Substitutions in a helical minibinder against a bacterial sigma 54 modulation protein

The binder covered a largely helical surface of the bacterial sigma 54 modulation protein, also called S30EA ribosomal protein. Along one helix, this surface combined arginines and a glutamine with a tryptophan and several small or aliphatic side chains, and it extended onto nearby loops. All structures and binding effects described here were predicted by computation, and none was measured in the laboratory.

The target sequence, possibly a single domain of the protein, was: MNIDIRAGDLTPTQAREMSTTVRNALRDVGHRIARVVVRVSALAGKRHAARNCVIEVHMTDGHVEYVEERQRRLGSALRRAVRRAWQAAARWVALQLPKRQTLRLPRRQTH

The starting binder, 64 residues long, was: MSEMSEEELRAFARSYFEEAGLDLDSHPDAFEGVYQMYKEAKSREAFERALEIFIRLLKGFEAQ

Structure prediction before any mutation:
């Protein structure tokens, strides 16, 4: 899984911390993810500065999921965006396994 | 594909969450994901399998 942080106003430390956050959160589906692009911007025209965090999740099968979060603080925007990116990726992975009985997946008991 | 109302689908999903030890109503946006899986699944069987997989992934994610 390749992680690309795109932001004009982040320090190298902030970008590294963001990359670590993304990698950790997506770890359980990371083998199905080819690339993650994270775009961070500041929103002008608000009474308080806001952060916009857009995450693109490029799956290994070519499918792309796209989430956007807007919060006052970058950390909050990132955490919410990453959770939604995980959920979108997990949903796609779950839909793509119709007959793979050998994955280590929970199965309903066969009674 | 079977026709469940949104309320019926939520009740259906809640039973699957309970089996895994999770409370659907305590997980933000989880039902939105379930609803999208329901709309996109090719069959009822495919939806139920996807739902089970998703719940296990969610349980692992929340435990981190």
């Amino acid at each position: 899984m390749n992680i690309d942080i795109r932001a004009g106003d982040l320090t190298p430390t902030q970008a590294r911390e963001m990359s670590t956050t993304v990698r950790n959160a997506l770890r359980d589906v990371g083998h199905r993810i080819a690339r993650v692009v994270v775009r961070v911007s500041a929103l002008a025209g608000k009474r308080h500065a806001a952060r916009n965090c857009v995450i693109e999740v490029h799956m290994t099968d070519g499918h792309v999921e796209y989430v956007e979060e807007r919060q006052r603080r970058l950390g909050s925007a990132l955490r919410r965006a990453v959770r939604r990116a995980w959920q979108a990726a997990a949903r796609w992975v779950a839909l793509q396994l119709p007959k793979r009985q050998t994955l280590r997946l929970p199965r309903r008991q066969t009674h | 594909m079977s026709e469940m109302s949104e309320e019926e689908l939520r009740a259906f999903a809640r039973s699957y969450f309970e089996e895994a030890g999770l409370d659907l109503d305590s997980h933000p946006d989880a039902f939105e994901g379930v609803y999208q899986m329901y709309k996109e699944a090719k069959s009822r069987e495919a939806f139920e399998r996807a739902l089970e997989i998703f719940i296990r992934l969610l349980k692992g994610f929340e435990a981190q």

The binder's second helix met target Gln87, Arg91 and Leu95. Its third helix ran from target Pro98 past Ala94 and Ala90 to Trp86 and Arg83. A script chose the substitutions, and each trial was built on and compared with the current lead, initially the starting binder. Substitutions came in pairs, so their individual effects were usually uncertain. Below, substituted positions always belong to the binder.

Trial 1 changed Leu57 to Tyr and Leu58 to Met, and predicted binding was much weaker. Both leucines had rested against target Trp86, with Leu57 also reaching Val29 and Ala90. The variant could not be placed reliably on the target. A large, polar-tipped ring may have been hard to accommodate at position 57.

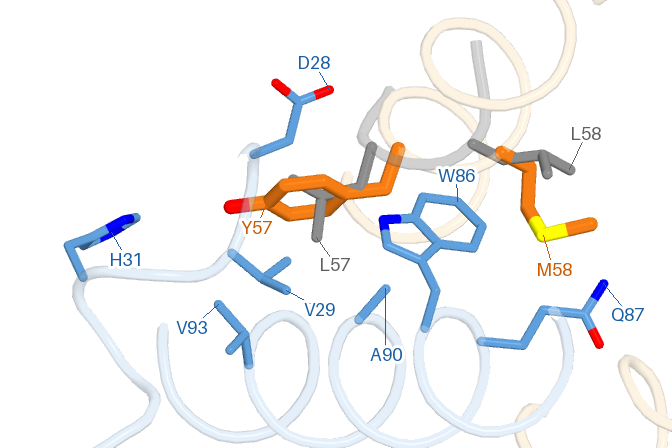
Leu57 to Tyr and Leu58 to Met near target Val29, Trp86 and Ala90, with old side chains in gray, new ones in orange and target residues in blue. These views use one predicted model apiece and draw its polar contacts as dashes; the text counts only contacts that most of the models share.

In trial 2, Met37 to Leu and Glu40 to Phe gave a design far inferior by the score. Both original residues had touched target Arg91 and Leu95, and Glu40 had formed a salt bridge with the arginine. No dependable complex emerged. Phenylalanine offers neither charge nor a conventional hydrogen bond, which may have left Arg91 poorly matched.

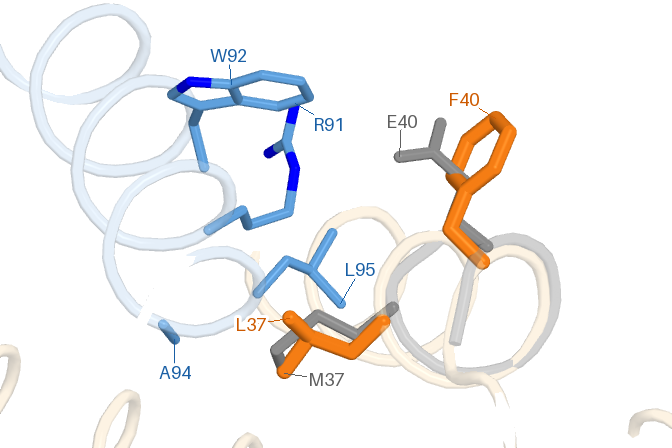
Met37 to Leu and Glu40 to Phe beside target Arg91 and Leu95.

Tyr16 to Glu and Ala50 to Gly, in trial 3, made predicted binding far weaker and left the binding mode uncertain. Tyr16, in the first helix, had no consistent target contact, whereas Ala50 had sat against target Ala94 and Leu95. Glycine removes that methyl group and tends to loosen helices, while a new charge at position 16 could have disturbed the binder's own fold.

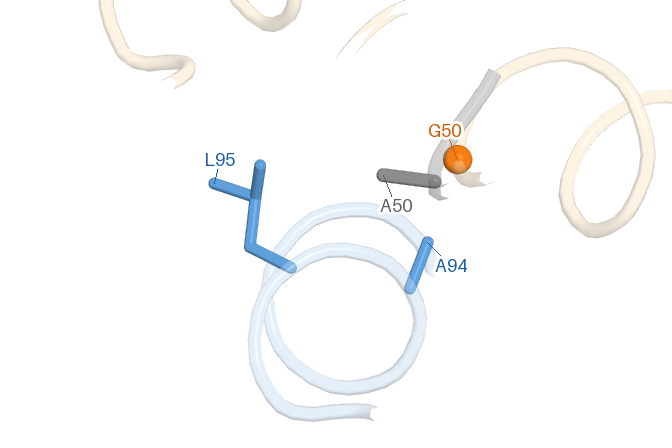
Ala50 to Gly opposite target Ala94 and Leu95.

Trial 4 combined Phe61 to Val with Glu62 to Ser and was also far inferior by the score. The Phe61 ring had spanned target Ala25, Arg83 and Trp86, while Glu62 had no regular partner. With no credible complex to inspect, one plausible explanation was that the short, branched valine could not cover the same surface.

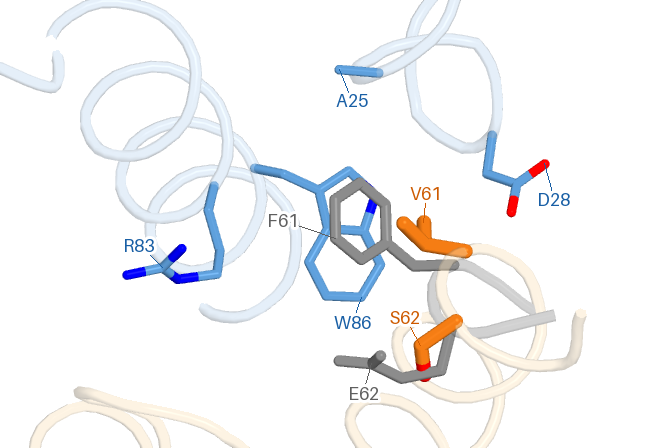
Phe61 to Val and Glu62 to Ser near target Ala25, Arg83 and Trp86.

With Phe31 to Trp and Ala46 to His in trial 5, predicted binding was stronger. Position 31 made no sustained target contact before or after. Ala46 had made none either, but histidine at this point in the third helix hydrogen bonded to the backbone of target Leu95. Backbone groups near a helix end often lack partners, so this bond was a plausible source of the gain, although Trp31 may have helped within the binder. Both substitutions entered the current lead.

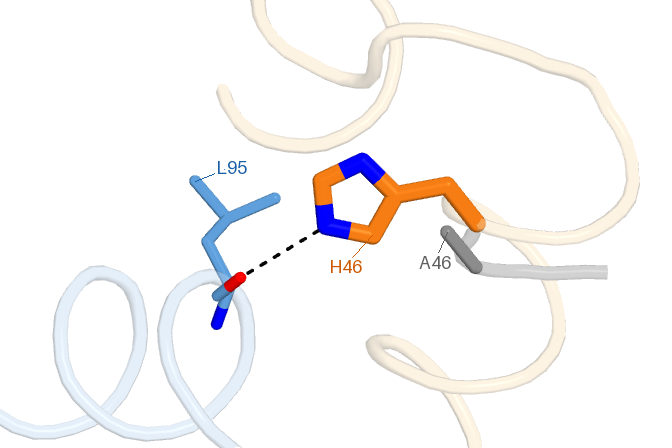
Ala46 to His next to target Leu95.

Trial 6 introduced Glu40 to Gln and Arg49 to Leu, leaving predicted binding essentially unchanged. Gln40 replaced the salt bridge to target Arg91 with a hydrogen bond and still touched Leu95. Position 49 shifted from target Lys99 to Pro98, which binder Ile53 also reached, while binder Phe54 lost contact with Gln87. A neutral polar partner for Arg91 thus seemed adequate in this pairing. Neither substitution was kept.

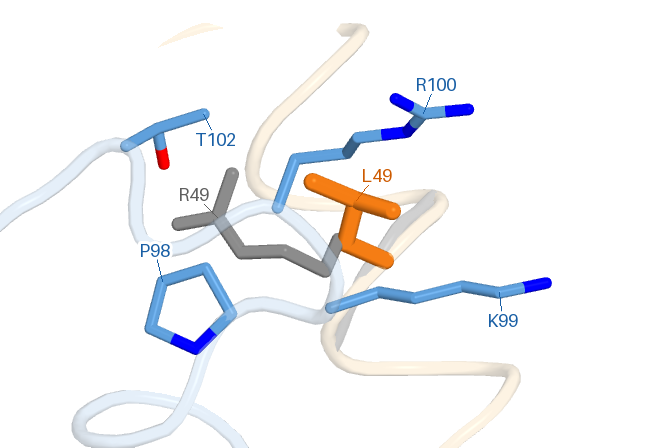
Arg49 to Leu near target Pro98 and Lys99, with the earlier binder superimposed on the new pose.

For Ala50 to Ile with Phe61 to Tyr, in trial 7, predicted binding was much weaker. The variant had no well-defined placement. Isoleucine may have been too bulky where alanine had fitted against target Ala94 and Leu95, and tyrosine added a hydroxyl to a ring lying among Ala25, Arg83 and Trp86. Either could have been responsible.

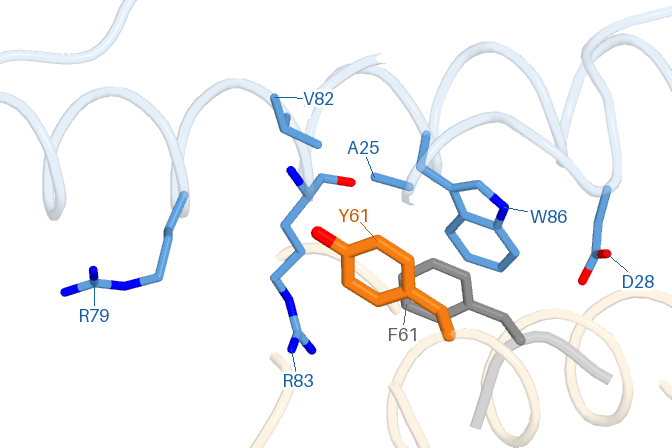
Phe61 to Tyr among target Ala25, Arg83 and Trp86.

Trial 8 changed Phe54 to Tyr and Leu58 to Tyr, and the result was superior by the score. Tyr54 stayed against target Ala90 and Arg91 but no longer touched Gln87, with which binder Asp29 gained a hydrogen bond and close contact. Tyr58 preserved the contact with target Trp86 and added a hydrogen bond to Arg83. Binder Arg49 lost its contact with Lys99. Tyrosine pairs a broad ring with a polar tip, which probably suited this mixed surface. Both tyrosines were carried forward.

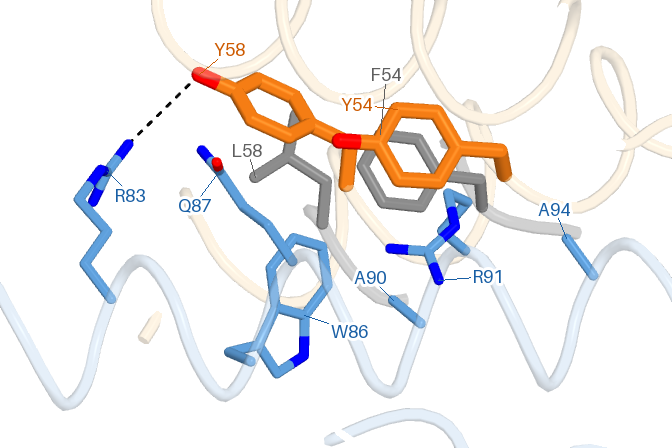
Phe54 to Tyr and Leu58 to Tyr along target Arg83, Trp86, Ala90 and Arg91.

In trial 9, His46 to Met and Phe61 to Tyr left predicted binding far weaker. Met46 still touched target Leu95 but lost the backbone hydrogen bond and the contact with Leu97. Tyr61 retained target Arg83 and Trp86 but not Ala25. The missing bond offered one explanation, though Tyr61 had now appeared in two poorly scoring variants.

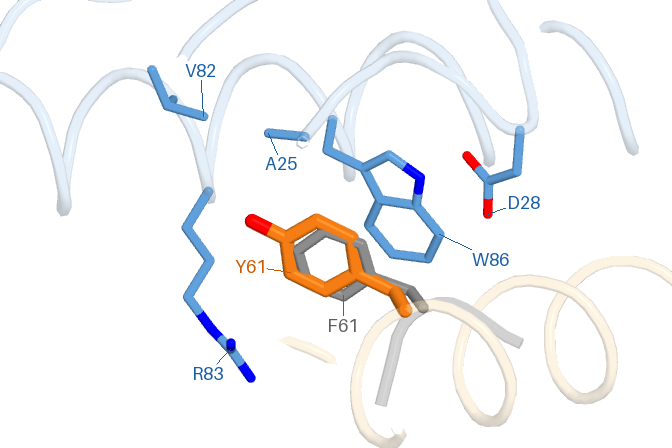
Phe61 to Tyr beside target Ala25, Arg83 and Trp86.

Leu57 to Met and Glu62 to Asp made trial 10 inferior by the score. Met57 kept the contacts with target Trp86 and Ala90 and added Val93, and binder Arg49 regained Lys99. However, Glu62 had formed a salt bridge with target Arg83 in the current lead, and the shorter aspartate found no lasting partner. That loss, or the greater flexibility of methionine, may have outweighed the added contacts.

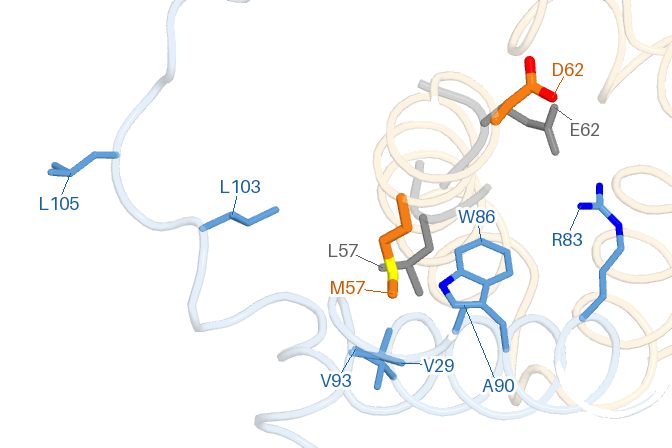
Leu57 to Met and Glu62 to Asp near target Arg83, Trp86, Ala90 and Val93.

Trial 11 paired His46 to Phe with Arg49 to Ile, and predicted binding was again much weaker. Both original residues had touched target Leu97, and the variant yielded no trustworthy complex. Phenylalanine kept a ring at position 46 but could not donate a hydrogen bond to the Leu95 backbone, suggesting that a ring alone was insufficient.

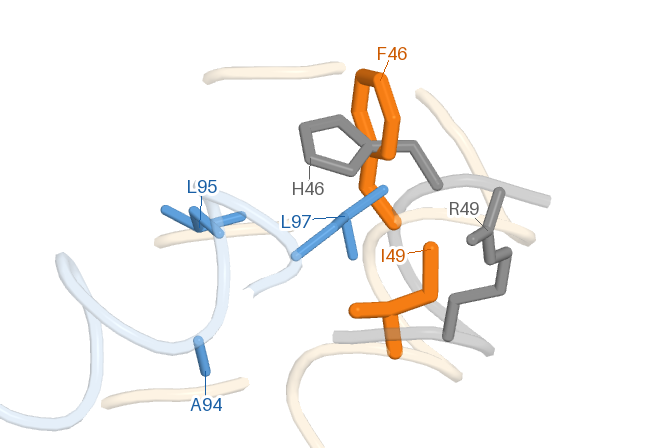
His46 to Phe and Arg49 to Ile near target Leu95 and Leu97, with the variant superimposed on the earlier pose.

Ala41 to Leu and Tyr58 to Gln, in trial 12, proved far inferior by the score. Ala41, in a binder loop, had only grazed target Leu95, whereas Tyr58 had engaged both Arg83 and Trp86. The variant's position on the target was unresolved. Glutamine may have offered Trp86 too little nonpolar surface, or leucine may have crowded the loop.

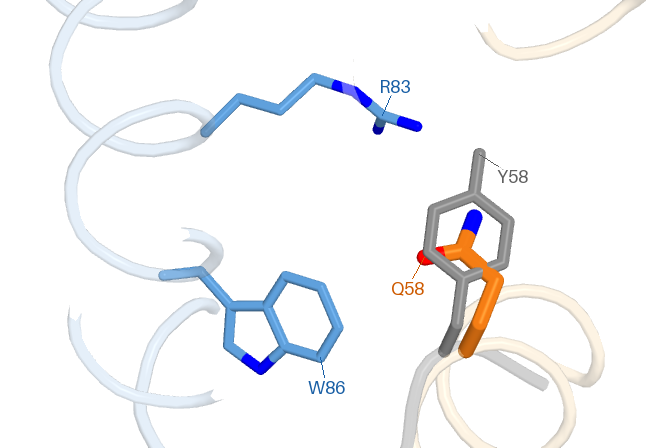
Tyr58 to Gln near target Arg83 and Trp86, with the variant superimposed on the earlier pose.

When trial 13 changed His46 to Leu and Tyr58 to Ile, predicted binding became much weaker. Leu46 made no persistent target contact, and Ile58 touched target Trp86 without bonding to Arg83. Binder Phe61 and Glu62 also lost Arg83, and binder Asp29 lost its hydrogen bond to Gln87. Removing polar groups at both ends of the interface appeared to loosen neighbouring contacts too.

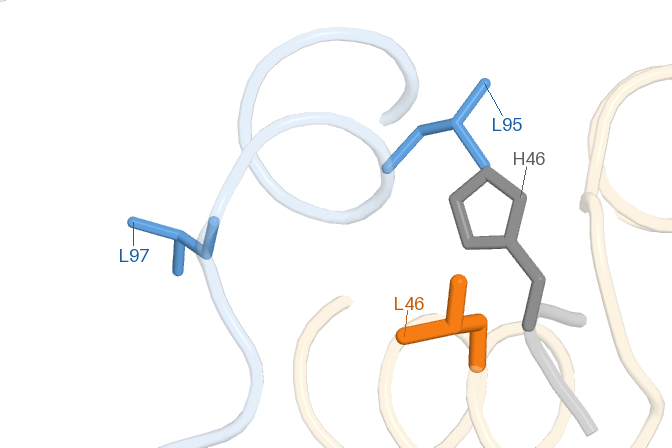
His46 to Leu beside target Leu95 and Leu97.

Trial 14, with Asp29 to Glu and Gly33 to Thr, gave stronger predicted binding. In the second helix, Glu29 kept the salt bridge to target Arg83 but gave up Gln87. Thr33 hydrogen bonded to Gln87 and lay against Arg91, which glycine had scarcely reached. Binder Tyr54 traded Arg91 for contact with Trp86 and its own hydrogen bond to Gln87. The gain came despite losing the bond from binder Tyr58 to Arg83 and the contact of binder Phe61 with Ala25, so neither seemed essential. Threonine probably filled a gap while supplying a useful hydroxyl. This variant became the current lead.

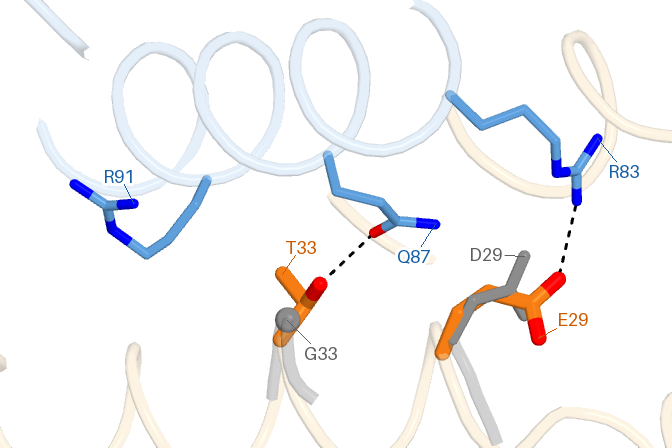
Asp29 to Glu and Gly33 to Thr facing target Arg83, Gln87 and Arg91.

In trial 15, Arg49 to His and Tyr58 to Arg were together inferior by the score. Arg49 had only brushed target Pro98 and Lys99, whereas His49 contacted both and hydrogen bonded to the Pro98 backbone. Binder Glu45 gained a salt bridge with Lys99, and binder Glu29 touched Gln87. Arg58 still met target Trp86, but binder Phe61 and Glu62 lost Arg83. Placing a positive charge near that arginine may have cost more than the loop contacts returned.

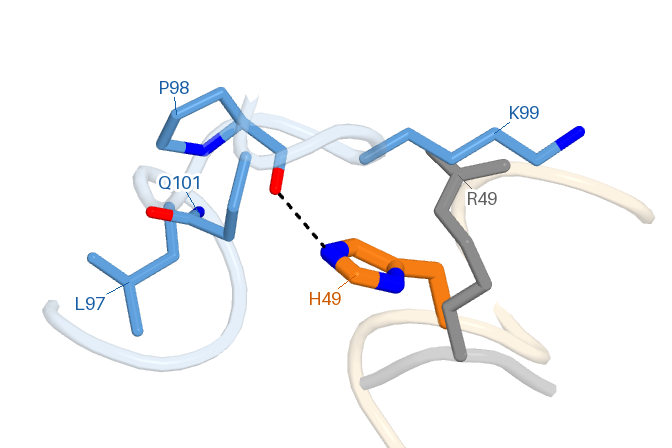
Arg49 to His near target Pro98 and Lys99.

Met37 to Ile and Phe61 to Met, in trial 16, produced no appreciable change in predicted binding. Ile37 retained target Arg91 and added Leu95. Met61 retained Trp86 but lost Arg83, as did binder Glu62. A gain at one site may have offset losses at the other, and an aromatic ring at position 61 was evidently not obligatory. The current lead was retained.

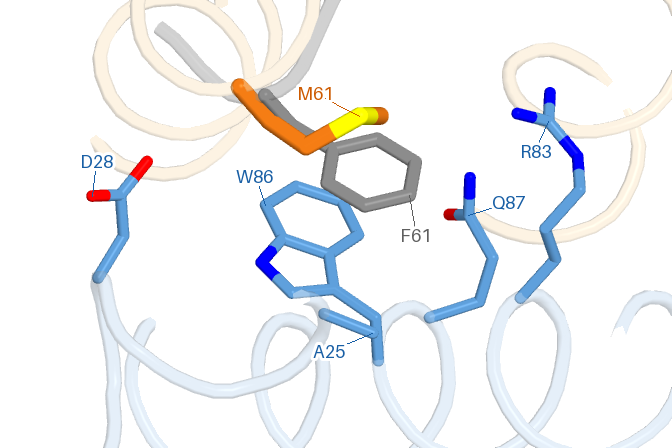
Phe61 to Met beside target Arg83 and Trp86.

Trial 17 combined Tyr54 to Ile with Phe61 to Met, and predicted binding was far weaker. No convincing complex was obtained. Tyr54 had covered target Trp86 and Ala90 and bonded to Gln87, a combination isoleucine cannot reproduce. Because Met61 had been tolerated in trial 16, losing the tyrosine was the likelier cause, although Met61 had then been accompanied by Ile37.

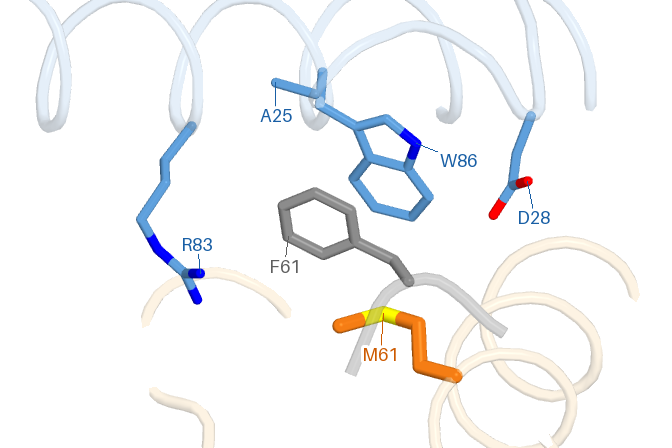
Phe61 to Met near target Arg83 and Trp86, with the variant superimposed on the earlier pose.

The best design overall came from trial 14. It carried Glu29, Trp31, Thr33, His46, Tyr54 and Tyr58, had a confidently modelled interface, and was far superior to the starting binder by the score.

Its sequence was: MSEMSEEELRAFARSYFEEAGLDLDSHPEAWETVYQMYKEAKSREHFERALEIYIRLYKGFEAQ

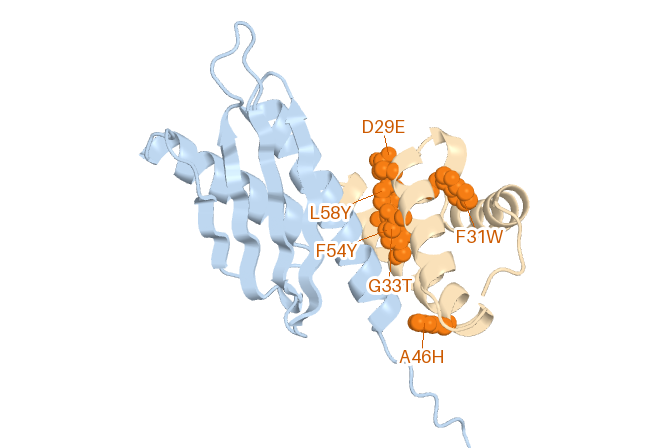
The whole final complex, with the target in pale blue, the binder in pale orange and side chains that differ from the start as orange spheres.

Overall, the predictions favored a nonpolar strip bordered by specific polar partners. In the binder's third helix, small Ala50 and aliphatic Ile53 covered target Ala94, while Tyr54, Leu57, Tyr58 and Phe61 gathered around Trp86. Along the border, the predictions favored glutamates at binder positions 29 and 62 for target Arg83, hydroxyls at 33 and 54 for Gln87, and histidine at 46 for the Leu95 backbone. Target Arg91 lay against binder Thr33, Gln36 and Met37 and accepted either glutamate or glutamine at position 40.

Subject to the uncertainty of paired substitutions, the predictions argued against nonpolar replacements for binder His46, phenylalanine at 40, glycine or isoleucine at 50, isoleucine at 54, tyrosine at 57, and valine or tyrosine at 61. They also favored keeping Tyr58 and avoiding a positive charge there, close to target Arg83. Extra contacts with the target loop at Pro98 and Lys99 brought no net predicted benefit in the pairings tried.